The target is a phosphotyrosine protein phosphatase I domain-containing protein.

Target sequence: MKVLFICNQNQNRSKTAEELFKDRFETKSAGLYNERPVTEKELFWADAIIVMEDEQRSEIAKRFPKKYMQKRILSLGIPDIYHYNQAELIELLNSKINKLL

Starting antibody Fv, numbered sequentially along each chain: VH: EVQLQQSGAELVRPGALVKLSCKASGFTITNYEIHWVKQRPEQGLELIGWILPSFGRIIYDPKFQDKASITADTSSNTAYLQLSSLTSEDTAVYYCAREDSDFSLYWGQGTTLTVSS VL: DIKMTQSPSSMSASLGESVTITCKASRDIIYVLSWYQQKPWKSPKTLIYYSSRLADGVPSRFSGSGSGQDYSLTISSLESDDTATYYCLQGFDRLSTFGSGTKLELK

In silico complex, binder last:
């Protein structure tokens, strides 16, 4: 299964998730508000799109309305307060992904 | 406006089967967990289970695994709770709720089920 | 299965006082805890989510705190409208579990 992880800057939450789950899924990550925002090609590649917050899901719907209607998009509800590979972030990601996928 | 509208009160006999509904408006249930919660008179809240329609994920509390069946119809934007082999212990208010990404629940108004001989 | 131990089961307090309700999880739930207020014959209402975040429209006299296994809800400057049952809920694992509830009555 091809999974695309998205947060705002693609530095901590989505980068951690990409690395953490690369042995279980084919993973990529992207940002919404960084220098190279997520592209329609990346959304097309994914079987599932995993955002960290509801606002990010809403933003994808605004930028890519057709892809939003076609894709499975889940929000993990993980706030922007964690560093890359922080132990608590890893526990939250594992718990939520094991629950949902 | 986000809303969960639950079906009306039910009065049923022991041994019967009932199917309760939870219709969503203002959002689509496809990518959300829809939870079912039981509350007996003057008792606390108990999770029955939940469904995530987009992945076909359904999870039950073990206490309800042989009692409850949770389904969803994405075309009608409605979740269902079916309860079988009803007894007086099933007399309760049943809530549906959407889990928001912040891990909180947005609640429907509840459906009162009365099981009486 | 994550067990939630909520205390006290009931309490009485006077207008203007401050009360604290506690929930203890059987394991670290990493702030994934919410608090609900339920009045008779009504659906539960969200007060606090993610341990300490105030839900929209909830007065600031409600506050949540805690980490790890230990969480609390504090209600300051009690008003008569605060008469209700309060529940915590952990959302960390596949099966959410509620605390047993705390009935709060104003004298």

All structures and binding outcomes described here are computational predictions, not experimental measurements.

## Round 1: Heavy position 103

Swapping heavy Phe103 to Asn yields a predicted gain over the starting design. In CDR-H3, the phenyl ring rests against target Gly77 and Lys96, whereas the amide forms a hydrogen bond with Lys96. A polar partner appears to suit this lysine better than a ring does. The variant becomes the running best.

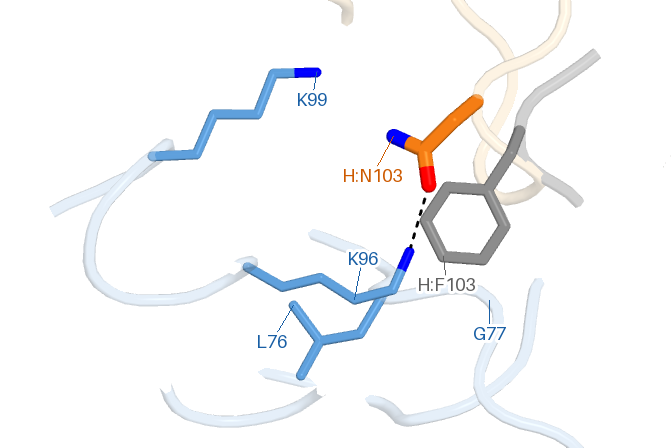
Heavy Phe103 to Asn near target Gly77 and Lys96, with the old side chain in gray, the new one in orange and target residues in blue. Throughout, dashed lines are the polar contacts of just the one model drawn; the text goes by what most predictions agree on, which may be fewer bonds.

## Round 2: Heavy position 32

Heavy Tyr32 to Pro comes out behind in the prediction. The CDR-H1 tyrosine hydrogen-bonds to target Arg57, while proline makes no lasting contact. Its short ring lacks the reach and may also constrain the loop, so Tyr32 stays.

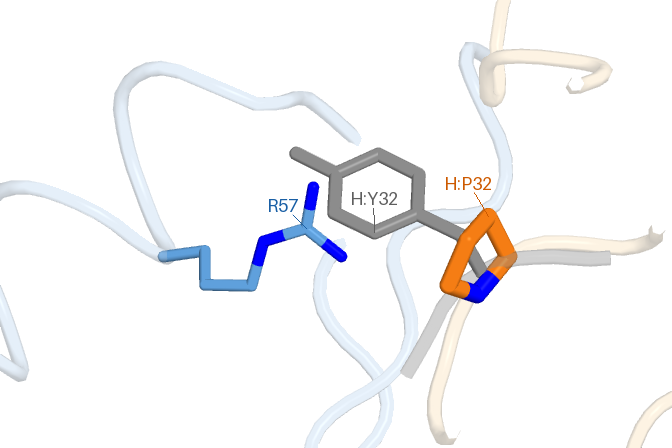
Heavy Tyr32 to Pro, shown with target Arg57.

## Round 3: Heavy position 99

Heavy Glu99 to Arg produces a large predicted loss and is discarded. The CDR-H3 glutamate forms a salt bridge with target Lys99; with arginine, the complex cannot be modelled reliably. Charge reversal probably turns attraction into repulsion.

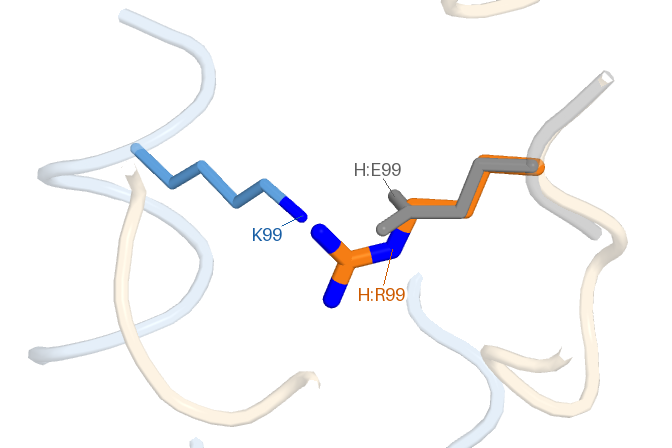
Heavy Glu99 to Arg near target Lys99, with the variant laid onto the earlier design's pose.

## Round 4: Heavy 55 and light 27

Heavy Phe55 to Asp, together with light Arg27 to Lys, is computed to be strongly unfavorable. Phe55, in CDR-H2, lies against a largely nonpolar patch of target Ala48, Arg72, Leu74 and Leu101, and Arg27, in CDR-L1, pairs with target Glu91. No dependable binding mode emerges for the variant. Placing a carboxylate among leucines seems more disruptive than exchanging two basic residues, but the effects are not separated, and neither swap is kept.

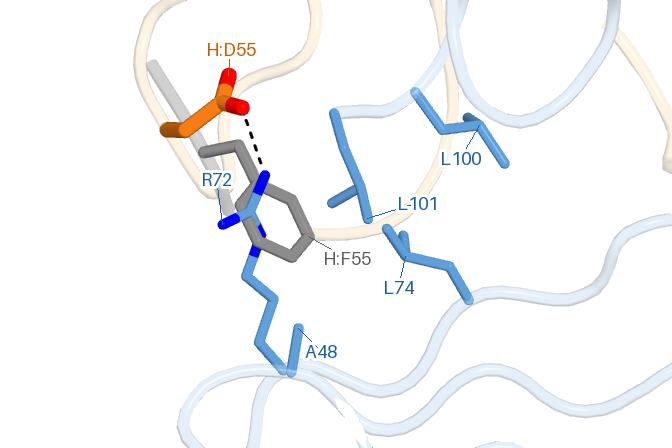
Heavy Phe55 to Asp beside target Ala48, Arg72, Leu74 and Leu101.

## Round 5: Heavy 55 and light 94

Pairing heavy Phe55 to Asp with light Arg94 to Lys underperforms badly in silico. Arg94, in CDR-L3, ordinarily lies along target Lys99, but the variant's placement on the target is uncertain. Suspicion falls on Asp55, which this round shares with the previous one. The running best is unchanged.

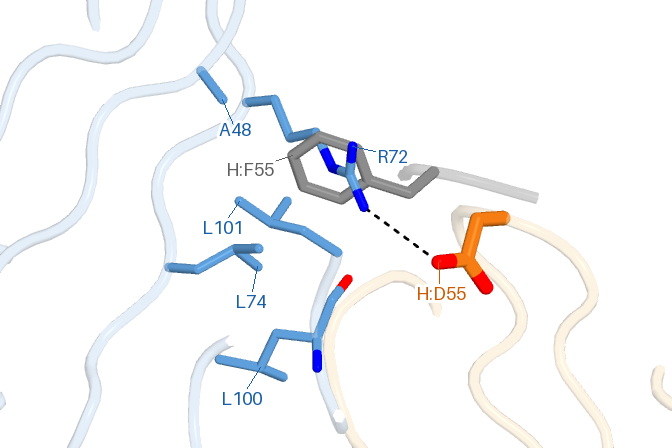
Heavy Phe55 to Asp, with target Ala48, Arg72, Leu74 and Leu101.

## Round 6: Light position 96

Light Ser96 to Glu is expected to enhance affinity. The CDR-L3 serine has no persistent contact, whereas the longer, acidic glutamate reaches target Lys99 and forms a salt bridge, the likely source of the gain.

Elsewhere, heavy Asn31 gains a backbone hydrogen bond to target Arg57 and contact with Ile73, while heavy Tyr32 and Ser54 lose hydrogen bonds. Heavy Asp100 also comes close to the like-charged target Asp54. Glu96 is carried forward.

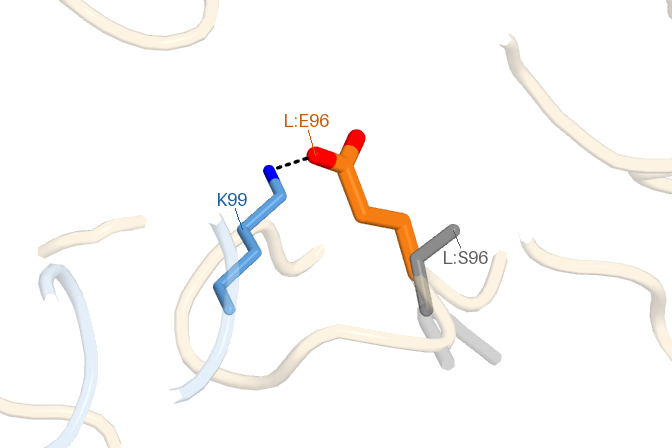
Light Ser96 to Glu, shown with target Lys99.

## Round 7: Heavy 52 and light 93

The combination of heavy Leu52 to Val and light Asp93 to Asn gives a predicted loss and is set aside. Leu52, in CDR-H2, touches target Leu74 and Leu100, but the shorter valine reaches only Leu74. Light residue 93 skims target Ser95 and Lys99 in either form. Reduced hydrophobic contact is a plausible cause, although removing the charge may contribute.

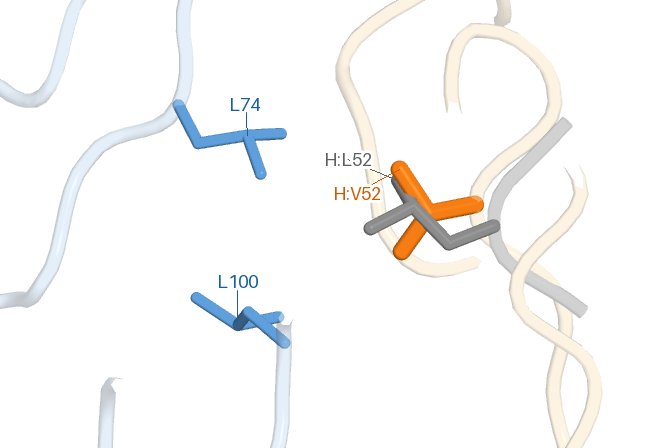
Heavy Leu52 to Val beside target Leu74 and Leu100.

## Round 8: Heavy position 31

With heavy Asn31 to Pro, the design falls behind the running best in the prediction. The CDR-H1 asparagine sits against target Arg72 and Ile73, hydrogen-bonding to the Ile73 backbone and, through its own backbone, to Arg57. Proline, which has no hydrogen-bond donor, only grazes this region. New bonds from heavy Tyr32 and Ser101 apparently do not compensate, and Asn31 is retained.

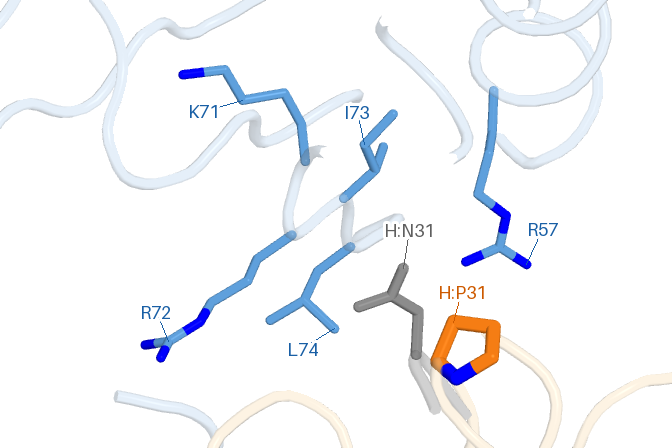
Heavy Asn31 to Pro near target Arg57, Arg72 and Ile73.

## Round 9: Heavy 100 and 102

Heavy Asp100 to Gln and heavy Asp102 to Gly together outperform the running best in silico, and both CDR-H3 swaps are adopted. Neutral Gln100 removes the like-charge pairing with target Asp54 and makes only faint contact with it. Asp102 brushes target Gly77, and glycine is similarly peripheral, near Leu76, Gly77 and Lys96. Light Phe92 also gains contact with target Glu91. Relief of repulsion may explain the result, but neither swap can be credited alone.

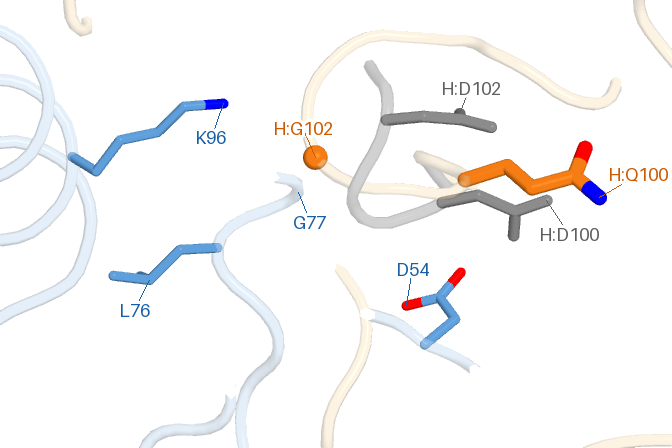
Heavy Asp100 to Gln and Asp102 to Gly, with target Asp54, Leu76, Gly77 and Lys96.

## Round 10: Heavy 31 and light 50

Heavy Asn31 to Val with light Tyr50 to Leu is expected to reduce affinity. Valine settles against target Lys71 and Leu74, giving up the backbone bond to Arg57 and the contacts with Arg72 and Ile73. In CDR-L2, leucine keeps the tyrosine's contact with target Pro79 but cannot hydrogen-bond to Tyr82. Either change could account for the loss, and both are dropped.

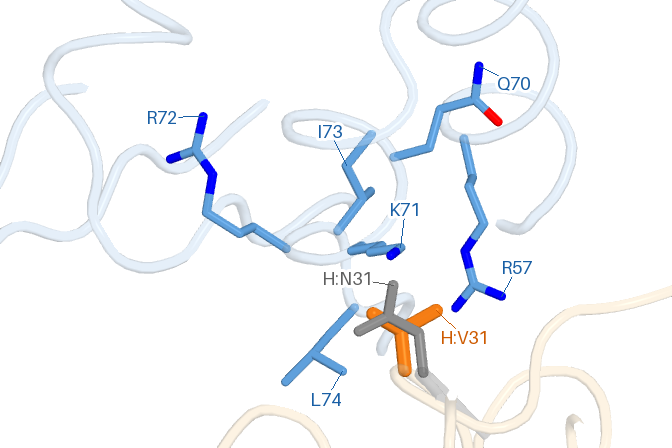
Heavy Asn31 to Val beside target Arg57 and the stretch from Gln70 to Leu74.

## Round 11: Heavy position 102

Heavy Gly102 to Lys is computed to be unfavorable, so glycine remains. Its marginal contacts with target Leu76, Gly77 and Lys96 disappear, and lysine finds no stable partner. These small changes hardly explain the result; the loop may simply benefit from glycine's flexibility.

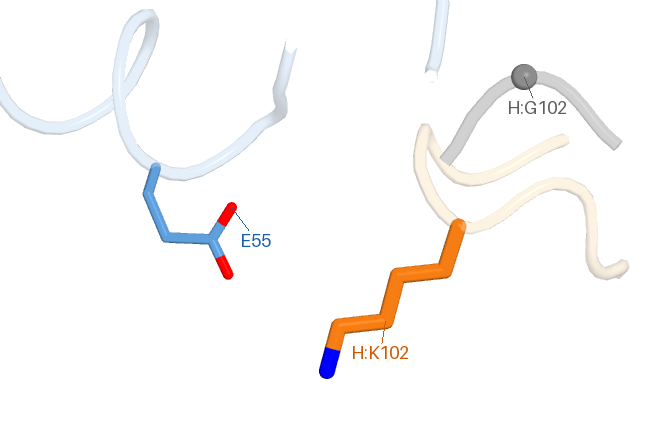
Heavy Gly102 to Lys with target Glu55, the old binder laid onto the new pose.

## Round 12: Heavy 55 and light 94

Heavy Phe55 to Asp, now with light Arg94 to Trp, comes out far behind in the prediction. The variant replaces both the ring covering the nonpolar patch, which here includes target Met1, and the arginine alongside target Lys99, and it yields no credible complex. Asp55 has fared this way with different partners, which suggests that the patch tolerates an acid poorly. Neither swap is kept.

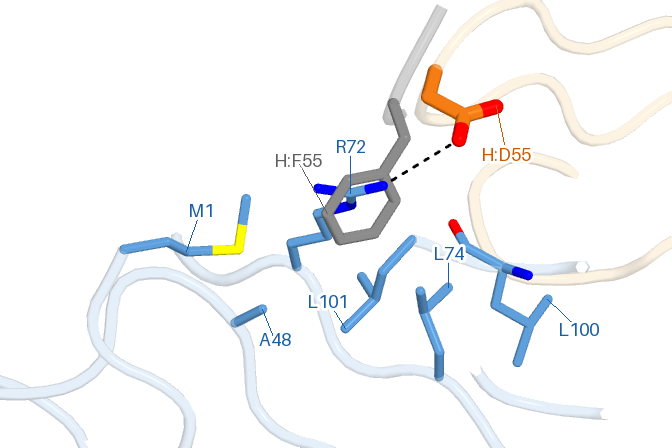
Heavy Phe55 to Asp near target Met1, Ala48, Arg72, Leu74 and Leu101.

## Round 13: Heavy 50 and light 94

A large predicted loss follows from heavy Trp50 to Tyr combined with light Arg94 to Trp. Both positions contact target Lys99 before and after, but heavy Glu33 loses contact with target Leu100, and heavy Ser101 its hydrogen bond to Asp54. The new rings may fit less well around the lysine, although the contacts do not account for so large an effect. The original residues stay.

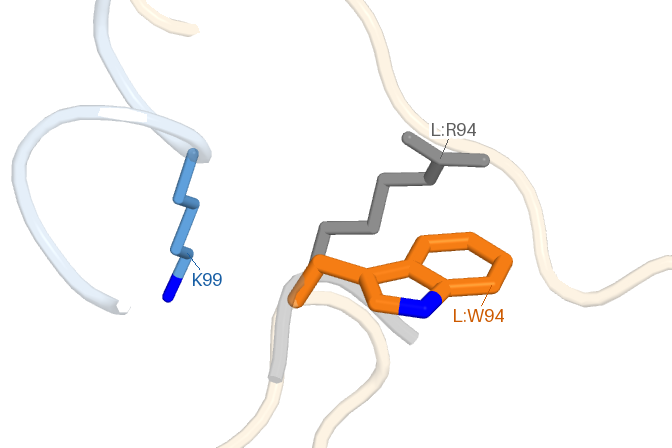
Light Arg94 to Trp beside target Lys99.

## Round 14: Light position 92

Light Phe92 to Val underperforms in silico and is not adopted. The CDR-L3 ring lies on target Glu91, Leu92 and Ser95, along a helix. Valine preserves only the backbone hydrogen bond to Ser95, and light Arg27 loses its salt bridge with Glu91. It is probably too small to cover this surface.

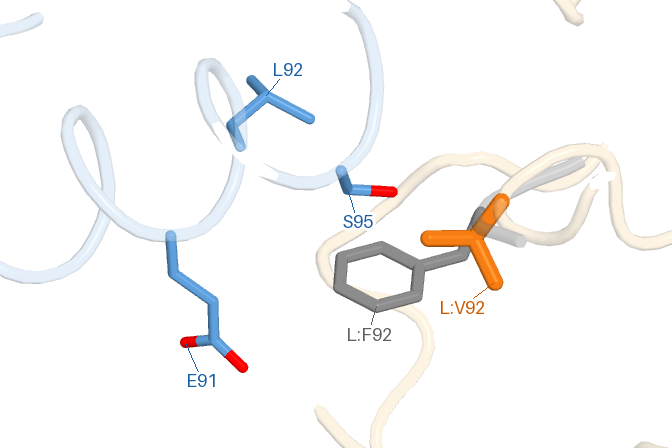
Light Phe92 to Val, with target Glu91, Leu92 and Ser95.

## Round 15: Heavy 31 and light 50

Heavy Asn31 to Tyr alongside light Tyr50 to Leu results in a predicted loss. Tyr31 skirts several target residues, including Arg57 and Ile73, without reproducing the asparagine's close fit or backbone bond. Leu50 has no bond to target Tyr82 and only brushes Gly77 and Pro79. Greater bulk at heavy 31 does not seem to buy firmer contact, though the swaps cannot be judged separately. The running best stands.

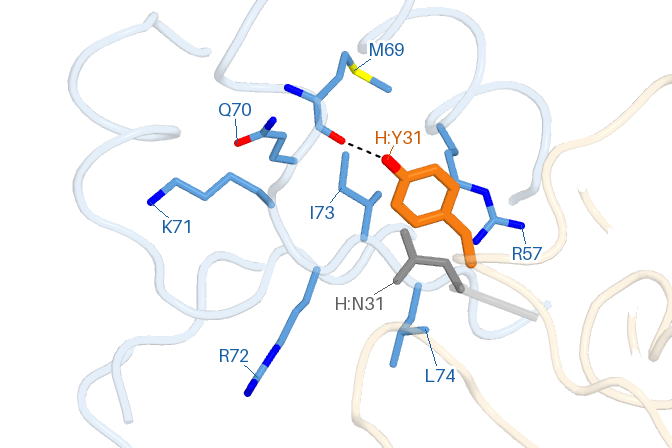
Heavy Asn31 to Tyr near target Arg57 and the stretch from Met69 to Leu74.

## Round 16: Heavy position 101

Heavy Ser101 to Ile leaves predicted binding essentially unchanged. Isoleucine gives up the CDR-H3 serine's hydrogen bond to target Asp54 and sits loosely by Asp54 and Glu55. Heavy Glu33 loses its salt bridge with target Lys99, while contact with target Leu100 passes from heavy Glu33 and Leu52 to heavy Trp50 and Arg57. These changes may offset one another, and serine is retained.

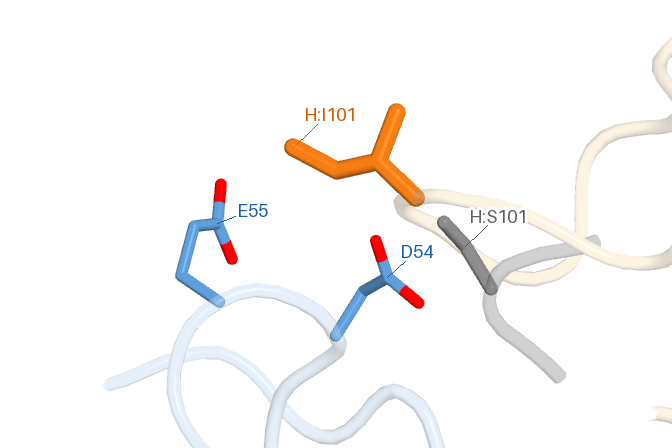
Heavy Ser101 to Ile beside target Asp54 and Glu55.

## Round 17: Heavy 54 and light 93

Heavy Ser54 to Ala with light Asp93 to Ser comes out ahead in the prediction and becomes the running best. In CDR-H2, alanine keeps the serine's contact with target Arg72 and adds a backbone hydrogen bond to it. Light Ser93, like the aspartate, remains at the margin near target Lys99, and light Phe92 loses contact with Glu91. Better seating against Arg72 may be responsible, but the credit belongs to the pair.

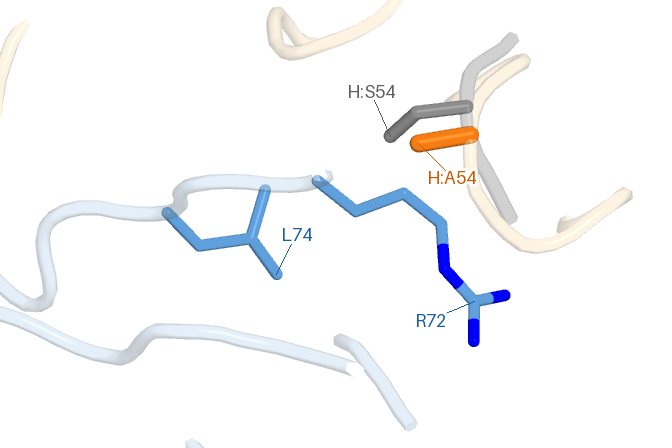
Heavy Ser54 to Ala, with target Arg72 and Leu74.

## Round 18: Heavy position 55

Heavy Phe55 to Gln is expected to reduce affinity sharply and is rejected. Glutamine still touches target Arg72 and Leu74 and forms hydrogen bonds to Arg72 and the Leu100 backbone, but loses Met1, Ala48 and Leu101. Heavy Ala54's new backbone bond also disappears. This single, uncharged swap suggests that the aspartate variants suffer from losing the ring as well as from any effect of charge.

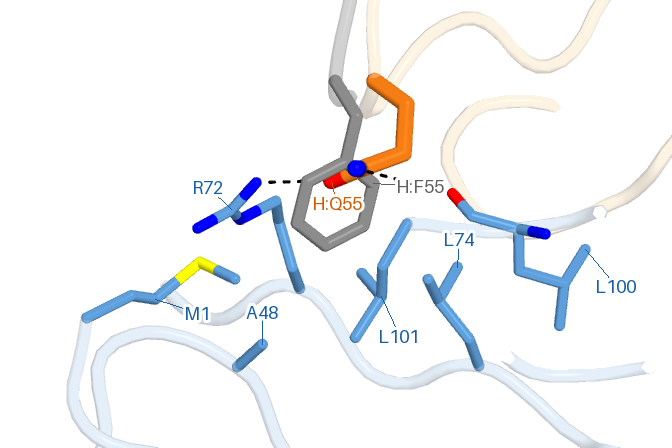
Heavy Phe55 to Gln among target Met1, Ala48, Arg72, Leu74, Leu100 and Leu101.

## The resulting design

The best design overall is that of round 17, which carries heavy Ala54, Gln100, Gly102 and Asn103 and light Ser93 and Glu96. It far outperforms the starting design in silico, and its interface is modelled with confidence.

Its sequence is: VH: EVQLQQSGAELVRPGALVKLSCKASGFTITNYEIHWVKQRPEQGLELIGWILPAFGRIIYDPKFQDKASITADTSSNTAYLQLSSLTSEDTAVYYCAREQSGNSLYWGQGTTLTVSS VL: DIKMTQSPSSMSASLGESVTITCKASRDIIYVLSWYQQKPWKSPKTLIYYSSRLADGVPSRFSGSGSGQDYSLTISSLESDDTATYYCLQGFSRLETFGSGTKLELK

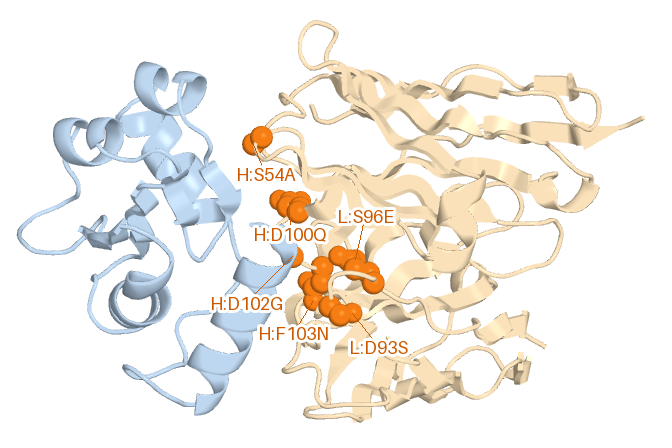
The final complex, with the target in pale blue, the binder in pale orange and side chains that differ from the start as orange spheres.

## What the target wants from a binder

The predictions favor hydrophobic coverage of the patch around target Leu74, most clearly by the aromatic heavy Phe55, with heavy Leu52 reaching on to target Leu100. Light Phe92 supplies another ring against the helix at target Leu92 and Ser95. Target Lys99 favors acidic partners, heavy Glu99 and light Glu96, with heavy Trp50 and light Arg94 alongside.

Around these, the models prefer heavy Asn31 near target Ile73, heavy Tyr32 against target Arg57 and a polar residue at heavy 103. Paired swaps give more tentative support to neutral heavy 100 near target Asp54, small residues at heavy 54 and 102 and light 93, and keeping light Tyr50.

The predictions weigh most heavily against a polar or acidic residue at heavy 55, a positive charge at heavy 99, and replacing heavy Trp50 and light Arg94 together. They also disfavor proline at heavy 31 or 32, lysine at heavy 102 and a small side chain at light 92.